# An antibody Fv against a Streptococcus suis helix-turn-helix regulator

The binder covers a largely helical surface of a helix-turn-helix transcriptional regulator from Streptococcus suis, where acidic side chains lie beside nonpolar and aromatic ones. Every structure here is a computed model of target and binder, and every binding outcome is a prediction, not a measurement.

Target sequence: MKYQNNIQKIRKQHKLTQQELADEVGITSRTLQRYESGESEIKLSKATILADYFDVPVSEIVNYNVPEDSVIITKDTYDLLVDGFNKYEAIKSSIRNLLDL

Starting Fv: VH: EVQLQESGPSLVKPSQTLSLTCSVTGDSITRGSQSWIRKFPGNKLEYMGYINKDGRTLYHPSLKSRISITRDTSKNQHYLQLSSVTTEDTATYYCANIRRGYWGEGTLVTVSA VL: DIVLTQSPATLSVTPGDSVSLSCRASQSVDELLHWYQQKSHESPRLLIKYTEVRNSGIPSRFSGSGSGTDFTLSINSVETEDFGMYFCQQRMERPETFGGGTKLEIK

Predicted starting complex, target first:
């Protein structure tokens, strides 16, 4: 079974060898090789460490396929959008009340 | 070599706005999050907030009403503003890229009448 | 916010002693727990990242252990340059918070 992910792509973008990245995040280079080749499924805990190290969402590490009508966003962005939506709904309601006059 | 340097006034009066600049050399501030941290007398560290590589900010909830972190990518600088300061805001202020382990030297800001 | 509680607040030791500093998190931070050293008039220095990984250039007498909510920084055979403040930091949840610190001082 081969598990797909973006670990090799991101590692190379940061110009790191497998050994250098393995040392930085506390795994063996053989374990990293198996994650990158897809021979082993990366544990969520290790994917989270890689995500923190590269300062990216864990979804970018694990190459999670997002449906075209969907996005992945941070909690902060979600909270901001919810707040903005609630304000919009309040404004829309006020406008409808005025027009019913 | 990556260097971060804080600059700004060392003395600020109560109720004024504290304004600090972090100048970064050797790396672009758009590569990762740029943070502000302060150390109070008594050696307590407080994470104040950050501006991420996309320009979005997150602030410690206790400071959210008073803090602003901004940046100028063309100057490779980021800025801290803290409004309505009191003597409790007296601290050494650091800018940092925490994930890459780079910290500025820190600047002591005293809030005193 | 995740609260990190460090104990003891102060640890007085003689050079050559081996010590352990504790950091306890109010909720799980998995392995995203880091240790900093800060000597007087210096900026913080990253010692240990991801619970147990020594940062580049950090002597082997420093080691980290733990998981979830309970973490330990160990210093085997304290040297005179090791005295100062030690802080833990979590990066599981933003804002990334610090512990209150442990002061390591000469007895």
């Amino acid at each position: 079974m081969k598990y797909q992910n973006n670990i090799q792509k991101i590692r190379k973008q940061h110009k790191l060898t497998q050994q250098e990245l393995a040392d930085e995040v506390g795994i063996t280079s053989r374990t990293l090789q198996r994650y990158e080749s897809g021979e082993s499924e990366i544990k969520l805990s290790k994917a989270t460490i890689l995500a923190d190290y590269f300062d990216v969402p864990v979804s970018e590490i694990v190459n999670y396929n997002v449906p075209e009508d969907s996005v992945i966003i941070t909690k902060d962005t979600y909270d901001l959008l919810v707040d903005g939506f609630n304000k919009y709904e309040a404004i829309k309601s006020s406008i409808r009340n005025l027009l019913d006059l | 070599e990556v260097q971060l340097q804080e600059s700004g006034p060392s003395l600020v009066k109560p109720s004024q706005t504290l304004s600090l600049t972090c100048s970064v050399t050797g790396d672009s501030i758009t590569r990762g999050s740029q943070s502000w941290i302060r150390k109070f007398p008594g050696n307590k560290l407080e994470y104040m907030g950050y501006i991420n590589k996309d320009g979005r900010t997150l602030y410690h909830p206790s400071l959210k009403s008073r803090i602003s972190i901004t940046r100028d990518t063309s100057k490779n600088q980021h800025y801290l503003q803290l409004s309505s300061v009191t003597t409790e805001d007296t601290a050494t202020y650091y800018c940092a890229n925490i994930r890459r382990g780079y910290w500025g030297e820190g600047t002591l800001v005293t809030v005193s009448a | 916010d995740i609260v990190l509680t460090q104990s003891p607040a102060t640890l007085s030791v003689t050079p050559g002693d081996s010590v352990s500093l504790s950091c306890r998190a109010s909720q799980s931070v998995d392995e995203l727990l880091h240790w900093y050293q800060q000597k007087s008039h210096e900026s913080p220095r990253l010692l240990i990242k991801y619970t147990e990984v020594r940062n580049s250039g950090i002597p082997s007498r420093f080691s980290g252990s733990g998981s979830g909510t309970d973490f330990t920084l160990s210093i085997n055979s304290v040297e005179t340059e090791d005295f100062g403040m030690y802080f833990c930091q979590q990066r599981m949840e933003r804002p990334e918070t610090f512990g209150g610190g442990t002061k390591l001082e000469i007895k």

Numbering runs sequentially along each chain, and binder residues are marked VH or VL. The covered surface includes the target's Glu24, Lys46, Thr48, Ile49, Asp52 and Tyr53 in helices, and Asp55 in a loop. Each round is compared with the working design, the best so far, and its substitutions are dropped unless stated otherwise.

## Round 1: VH Ile98Leu

Q: What does swapping isomers in CDR-H3 do?

A: Predicted binding is about the same. Neither side chain makes steady contact with the target, and both offer similar nonpolar bulk.

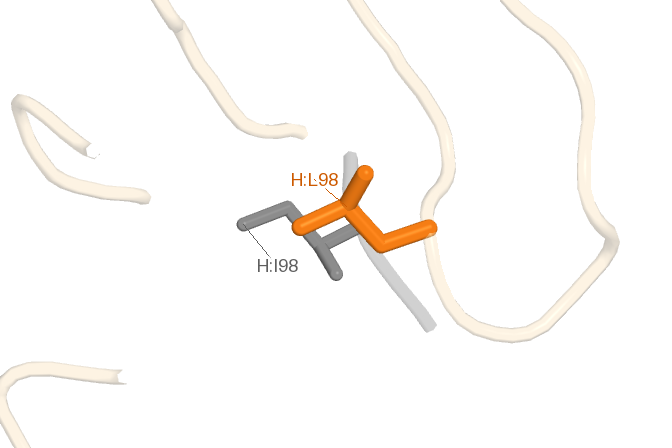
VH Ile98Leu has no target residue close enough to draw; close-ups show old side chains in gray, new ones in orange and target residues in blue. Dashes in these pictures mark polar contacts in a single prediction; only those that persist from model to model count as bonds in the text.

## Round 2: VL Leu32Ile + VL Tyr50Leu

Q: How do these aliphatic replacements in CDR-L1 and CDR-L2 fare?

A: The variant is predicted to bind far worse, and no reliable complex emerges. VL Leu32 normally rests against the target's Thr48, Ile49 and Asp52. VL Tyr50 lies against Ile49, Asp52 and Tyr53, hydrogen bonding to Asp52 and the Tyr53 backbone. Leucine has neither its ring nor its hydroxyl, a plausible cause, though this round cannot separate the substitutions.

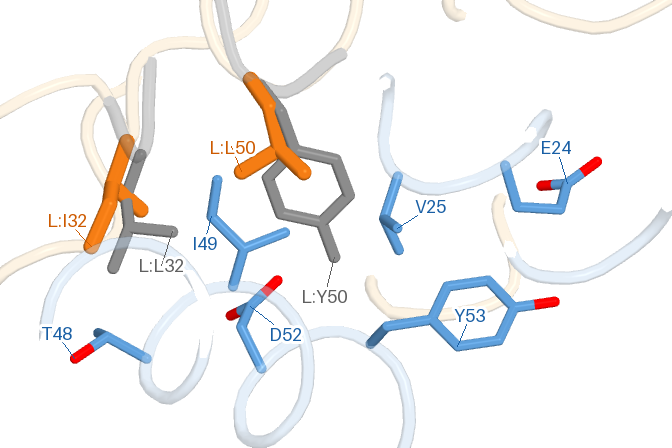
VL Tyr50Leu + VL Leu32Ile, laid onto the earlier pose, with target Glu24, Val25, Thr48, Ile49, Asp52 and Tyr53.

## Round 3: VH Tyr50Lys + VL Lys49Asp + VL Tyr50His

Q: What follows from changing charges and replacing a tyrosine in each chain?

A: The calculation strongly disfavors it, leaving the binder's placement uncertain. Framework VL Lys49 forms a salt bridge with the target's Glu24, which aspartate would probably repel. Histidine is shorter than VL Tyr50 and may not reach its partners. VH Tyr50, in CDR-H2, has no steady target contact at this stage.

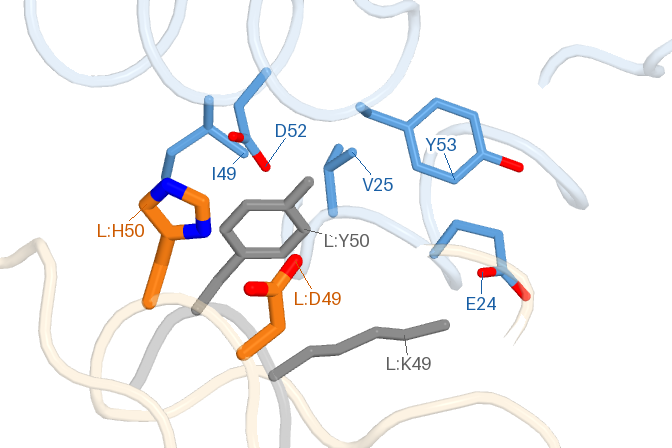
VL Tyr50His + VL Lys49Asp, laid onto the earlier pose, with target Glu24, Val25, Ile49, Asp52 and Tyr53.

## Round 4: VH Arg99Val + VL Tyr50Asp

Q: What happens when two large side chains become small?

A: Predicted binding is much weaker, with no dependable pose. VH Arg99 in CDR-H3 forms salt bridges with the target's Asp52 and Asp55 and hydrogen bonds to the Asp52 backbone; a valine side chain can do none of this. Aspartate at VL 50 would also replace a ring with a negative charge beside Asp52.

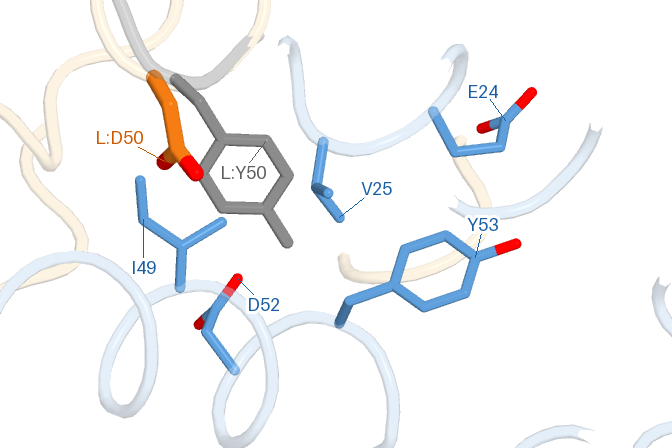
VL Tyr50Asp, laid onto the earlier pose, with target Glu24, Val25, Ile49, Asp52 and Tyr53.

## Round 5: VH Arg99Gln

Q: How does a neutral, polar residue fare here on its own?

A: It is expected neither to help nor to hurt. Glutamine gives up the arginine's salt bridges and only grazes the target's Asp52, Tyr53 and Asp55. Those bridges thus appear dispensable, perhaps because pairing charges only just repays the cost of stripping away their water.

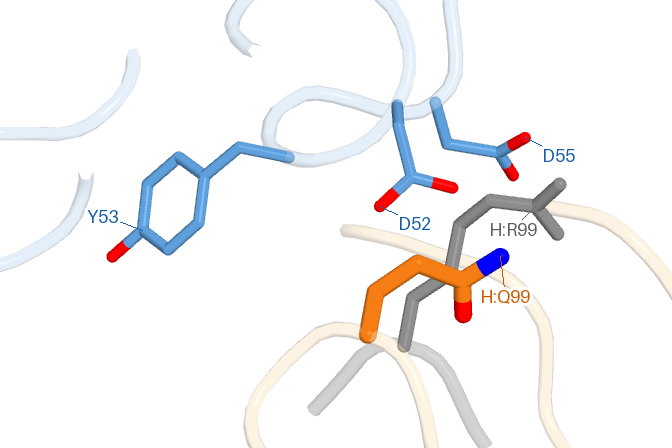
VH Arg99Gln with target Asp52, Tyr53 and Asp55.

## Round 6: VH Gly32Thr + VH Ser33Thr + VL Tyr50His

Q: What comes of two CDR-H1 threonines together with a CDR-L2 histidine?

A: The combination is expected to hurt greatly, and its docking is unreliable. VH Gly32 has no steady contact, while VH Ser33 hydrogen bonds to the target's Asp55. Threonine retains a hydroxyl, so suspicion falls more on losing VL Tyr50, although the added branching could also disturb CDR-H1.

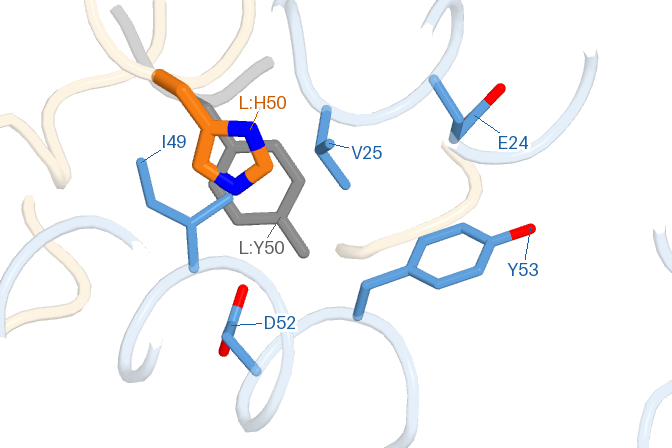
VL Tyr50His with target Glu24, Val25, Ile49, Asp52 and Tyr53.

## Round 7: VH Arg56Lys

Q: Does the choice of basic residue in CDR-H2 matter here?

A: The prediction hardly moves. Arginine merely brushes the target's Thr77, and lysine keeps the charge without any steady contact, so little seems to be at stake.

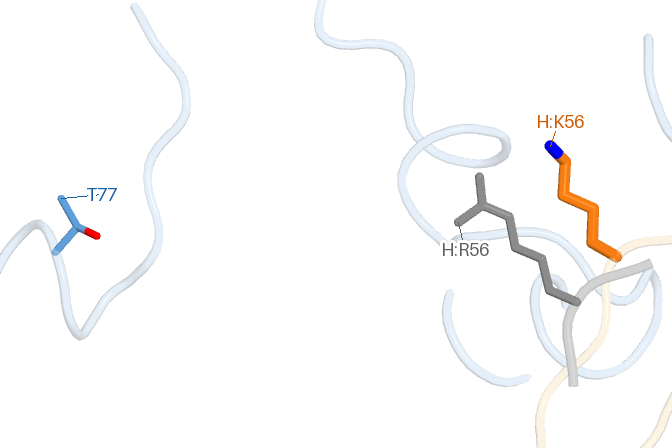
VH Arg56Lys with target Thr77.

## Round 8: VL Asp30Gly

Q: What does removing this CDR-L1 side chain do?

A: Predicted binding is stronger, and the variant becomes the working design. Neither residue steadily touches the target, so contacts do not explain the gain. Shedding a negative charge may suit the acidic site, or glycine may let the loop settle differently.

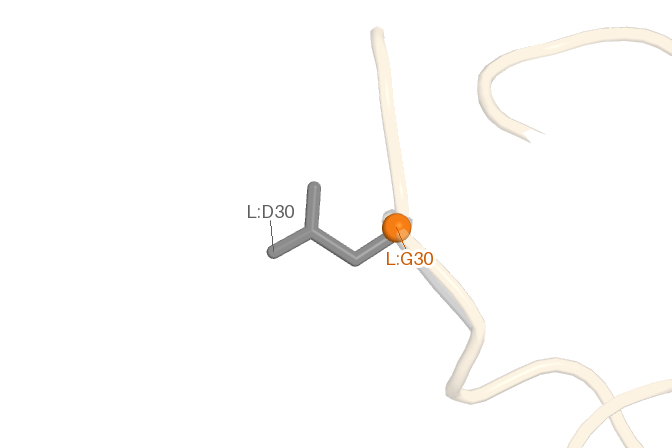
VL Asp30Gly, with no target residue close enough to draw.

## Round 9: VL Arg91Pro

Q: How does proline fare in CDR-L3?

A: It is predicted to bind worse. VL Arg91 forms a salt bridge with the target's Asp52, whereas proline only leans against it. VH Arg99 gains close contact with Asp52 but loses its bridge to Asp55, and the bridge from framework VH Lys64 to the target's Asp76 also disappears. Both the missing charge and a stiffer loop could contribute.

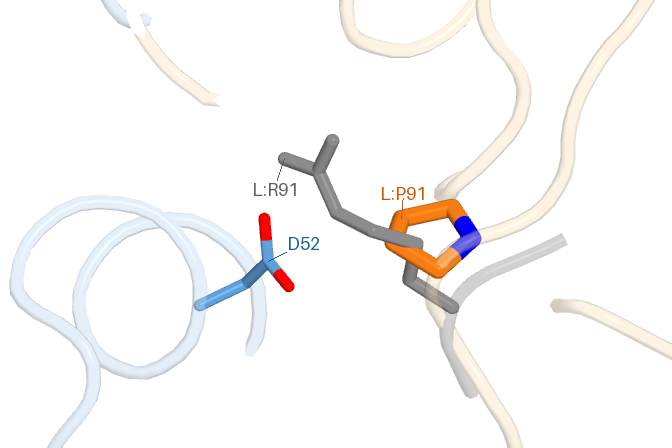
VL Arg91Pro with target Asp52.

## Round 10: VH Thr57Ser + VH Arg99Gln + VH Gly101Ala

Q: What happens when glutamine comes with two small changes in CDR-H2 and CDR-H3?

A: The calculation shows no clear preference. VH 57 and VH 101 have no steady target contact before or after. VH Gln99 rests against the target's Asp55 without the arginine's salt bridges, while VH Ser33 gains a backbone hydrogen bond to Asp55. Again the charge at VH 99 looks optional.

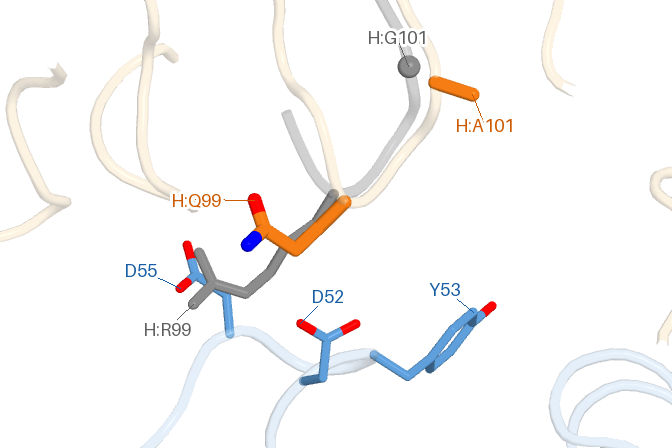
VH Arg99Gln + VH Gly101Ala with target Asp52, Tyr53 and Asp55.

## Round 11: VL Tyr50Arg + VL Arg94Asn

Q: What results from adding an arginine to CDR-L2 and removing one from CDR-L3?

A: Predicted binding is far weaker, and no convincing arrangement is found. VL Arg94, which bridges to the target's Asp55 in the starting design, only skims it in the working design. The likelier cause is VL 50: arginine could pair with Asp52, but may not reproduce tyrosine's fit against Ile49 and Tyr53.

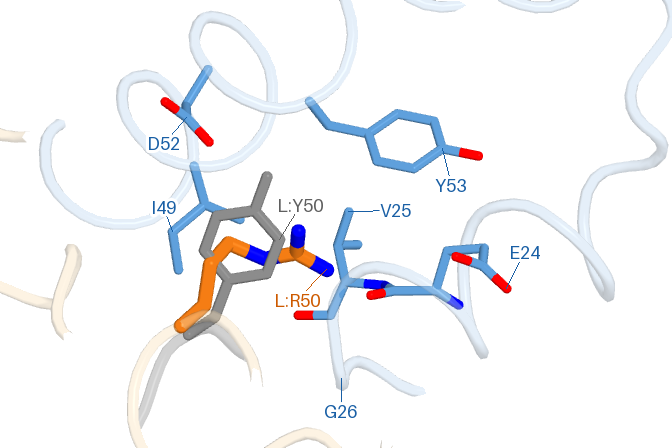
VL Tyr50Arg, laid onto the earlier pose, with target Glu24, Val25, Gly26, Ile49, Asp52 and Tyr53.

## Round 12: VH Ser33Glu + VL Tyr50Phe + VL Arg91Tyr

Q: How do an acid and two aromatic replacements fare together?

A: They are heavily disfavored by the calculation, which yields no trustworthy pose. Phenylalanine keeps the VL Tyr50 ring but lacks its hydrogen-bonding hydroxyl. VL Tyr91 cannot form the salt bridge to the target's Asp52, and VH Glu33 would put an acid where serine bonds to Asp55. With so many changes, the hydroxyl's own worth stays unknown.

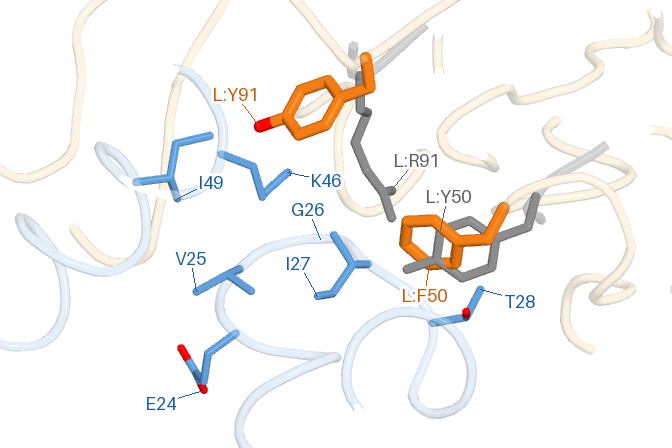
VL Tyr50Phe + VL Arg91Tyr with target Glu24, Val25, Gly26, Ile27, Thr28, Lys46 and Ile49.

## Round 13: VL Leu32Ile

Q: What does this CDR-L1 substitution do alone?

A: Predicted binding is essentially unchanged. In the working design, leucine touches the target's Ile49 and Asp52. Isoleucine keeps these contacts and adds Thr48, which VL Met92 now meets too. Either isomer seems to fit, pointing to VL Tyr50Leu as the main problem in round 2.

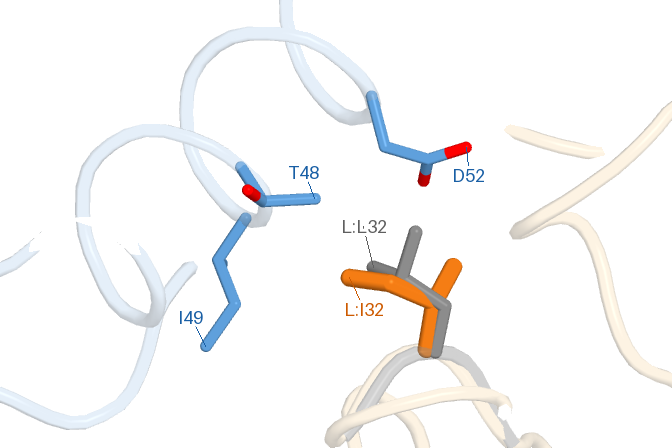
VL Leu32Ile with target Thr48, Ile49 and Asp52.

## Round 14: VH Ser33Ala + VL Tyr50Val

Q: What follows when two hydroxyl-bearing residues become nonpolar?

A: The pair is predicted to bind much worse, without a well-defined complex. Alanine lacks the hydroxyl that VH Ser33 offers the target's Asp55. Valine is probably too short to cover Ile49, Asp52 and Tyr53 as VL Tyr50 does, and its side chain cannot hydrogen bond.

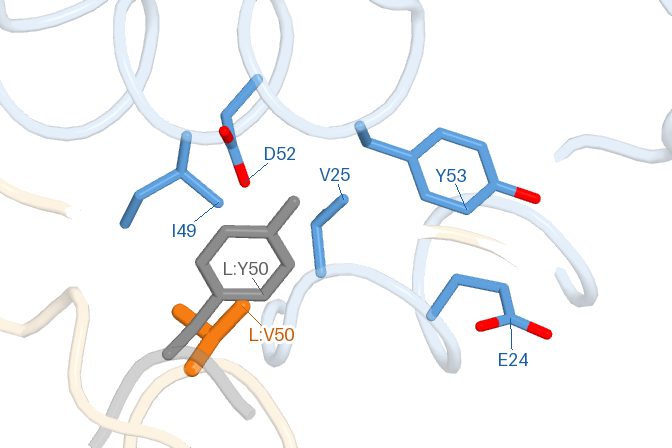
VL Tyr50Val with target Glu24, Val25, Ile49, Asp52 and Tyr53.

## Round 15: VH Arg99Lys + VL Tyr50Ser

Q: How do replacements that retain a charge and a hydroxyl fare?

A: They are expected to hurt badly, and the binding geometry is uncertain. Lysine could still pair with the target's Asp52 or Asp55, and VH 99 tolerates even glutamine. That implicates VL Tyr50Ser, which has no ring and holds its hydroxyl much closer to the backbone.

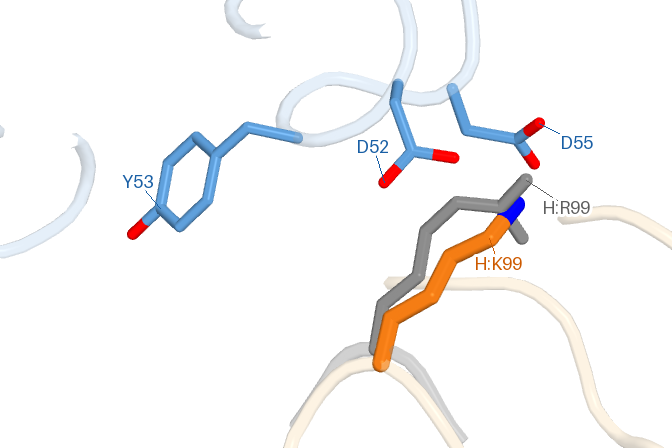
VH Arg99Lys, laid onto the earlier pose, with target Asp52, Tyr53 and Asp55.

## Round 16: VH Ser33Pro + VL Arg91Val

Q: What do nonpolar residues do at these CDR-H1 and CDR-L3 positions?

A: Predicted binding is weaker. The VH Ser33 hydrogen bond to the target's Asp55 and the VL Arg91 salt bridge to Asp52 both give way to glancing contacts. VH Lys64 also loses its bridge to Asp76, and VL Tyr50 its packing against Tyr53. As in round 9, the aspartates seem to want polar partners here, though the two substitutions' shares are unknown.

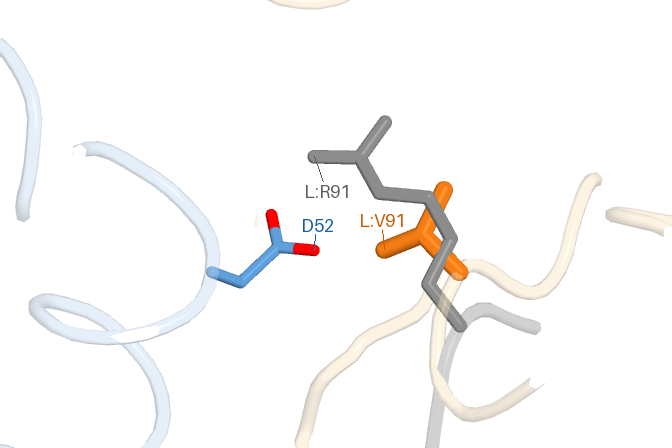
VL Arg91Val with target Asp52.

## Round 17: VL Thr51Val + VL Glu52Ser

Q: What comes of changing these neighbors in CDR-L2?

A: The pair is favored by the calculation and joins the working design. Neither position steadily contacts the target before or after, so the reason is unclear. As in round 8, a negative charge leaves a binder facing an acidic surface. The changes might also adjust the loop carrying VL Tyr50.

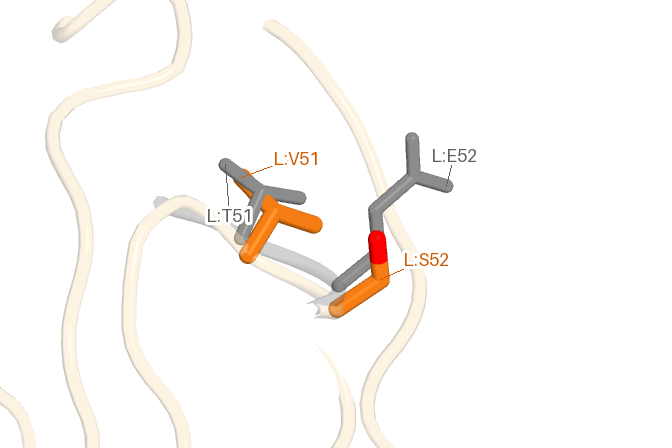
VL Thr51Val + VL Glu52Ser, with no target residue close enough to draw.

## Round 18: VH Gly32Phe + VH Arg56Val + VL Asn55Gln

Q: How does a CDR-H1 ring fare alongside changes in CDR-H2 and CDR-L2?

A: The variant is predicted to bind better, and all three substitutions are kept. VH Gly32 only grazes the target's Asp55, whereas phenylalanine nestles against His14 and Tyr53. VH Arg56Val gives up contact with the target's Thr74, and VL 55 has no steady contact in either form. The new aromatic packing is a plausible explanation, but it is not tested alone.

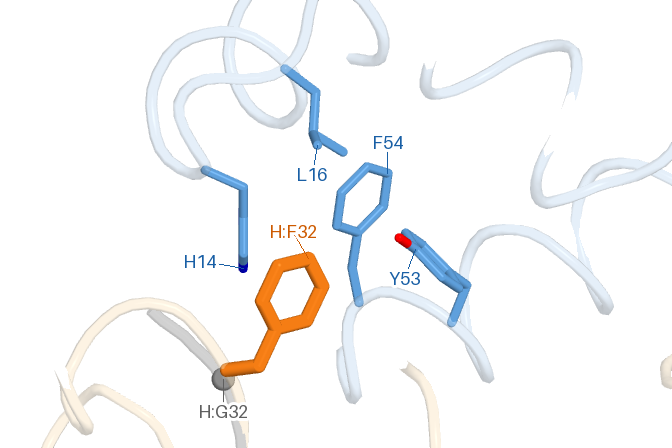
VH Gly32Phe, with the old binder laid onto the new pose, beside target His14, Leu16, Tyr53 and Phe54.

## The resulting design

The best design carries VH Gly32Phe + VH Arg56Val + VL Asp30Gly + VL Thr51Val + VL Glu52Ser + VL Asn55Gln. It is predicted to bind far better than the start, and its interface is modeled with confidence.

Final Fv: VH: EVQLQESGPSLVKPSQTLSLTCSVTGDSITRFSQSWIRKFPGNKLEYMGYINKDGVTLYHPSLKSRISITRDTSKNQHYLQLSSVTTEDTATYYCANIRRGYWGEGTLVTVSA VL: DIVLTQSPATLSVTPGDSVSLSCRASQSVGELLHWYQQKSHESPRLLIKYVSVRQSGIPSRFSGSGSGTDFTLSINSVETEDFGMYFCQQRMERPETFGGGTKLEIK

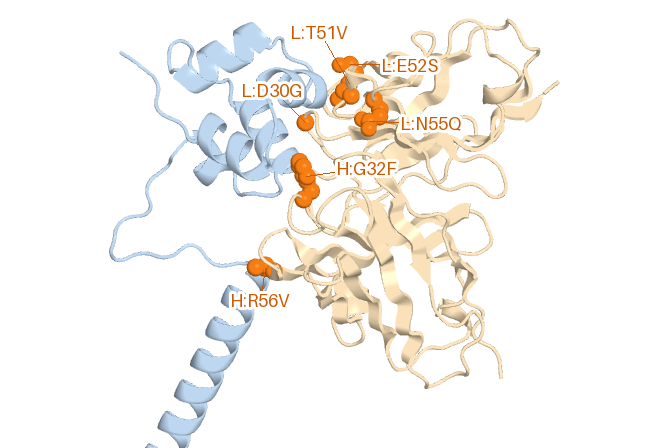
The whole final complex, with the target pale blue, the binder pale orange and side chains that differ from the start as orange spheres.

## What this target wants

The predictions favor tyrosine at VL 50, lying against the target's Ile49, Asp52 and Tyr53 and hydrogen bonding there. Every variant replacing it fares far worse, although each carries other substitutions too. Beside it, VL 32 accepts leucine or isoleucine against the Thr48 and Ile49 patch.

Around the target's acids, the models favor positive or hydrogen-bonding partners: VL Arg91 for Asp52 and, on less direct evidence, VH Ser33 for Asp55 and VL Lys49 for Glu24. In the final complex, VH Tyr50 also hydrogen bonds to Asp55 and VH Lys64 pairs with Asp76. VH 99 accepts arginine or glutamine, so not every salt bridge is needed.

At the edges, the favored design places an aromatic ring at VH 32 against the target's His14 and Tyr53, and drops the acids at VL 30 and VL 52. The calculations argue against replacing VL Tyr50, putting small nonpolar residues at VL 91 and, more tentatively, aiming acidic side chains at the target's own.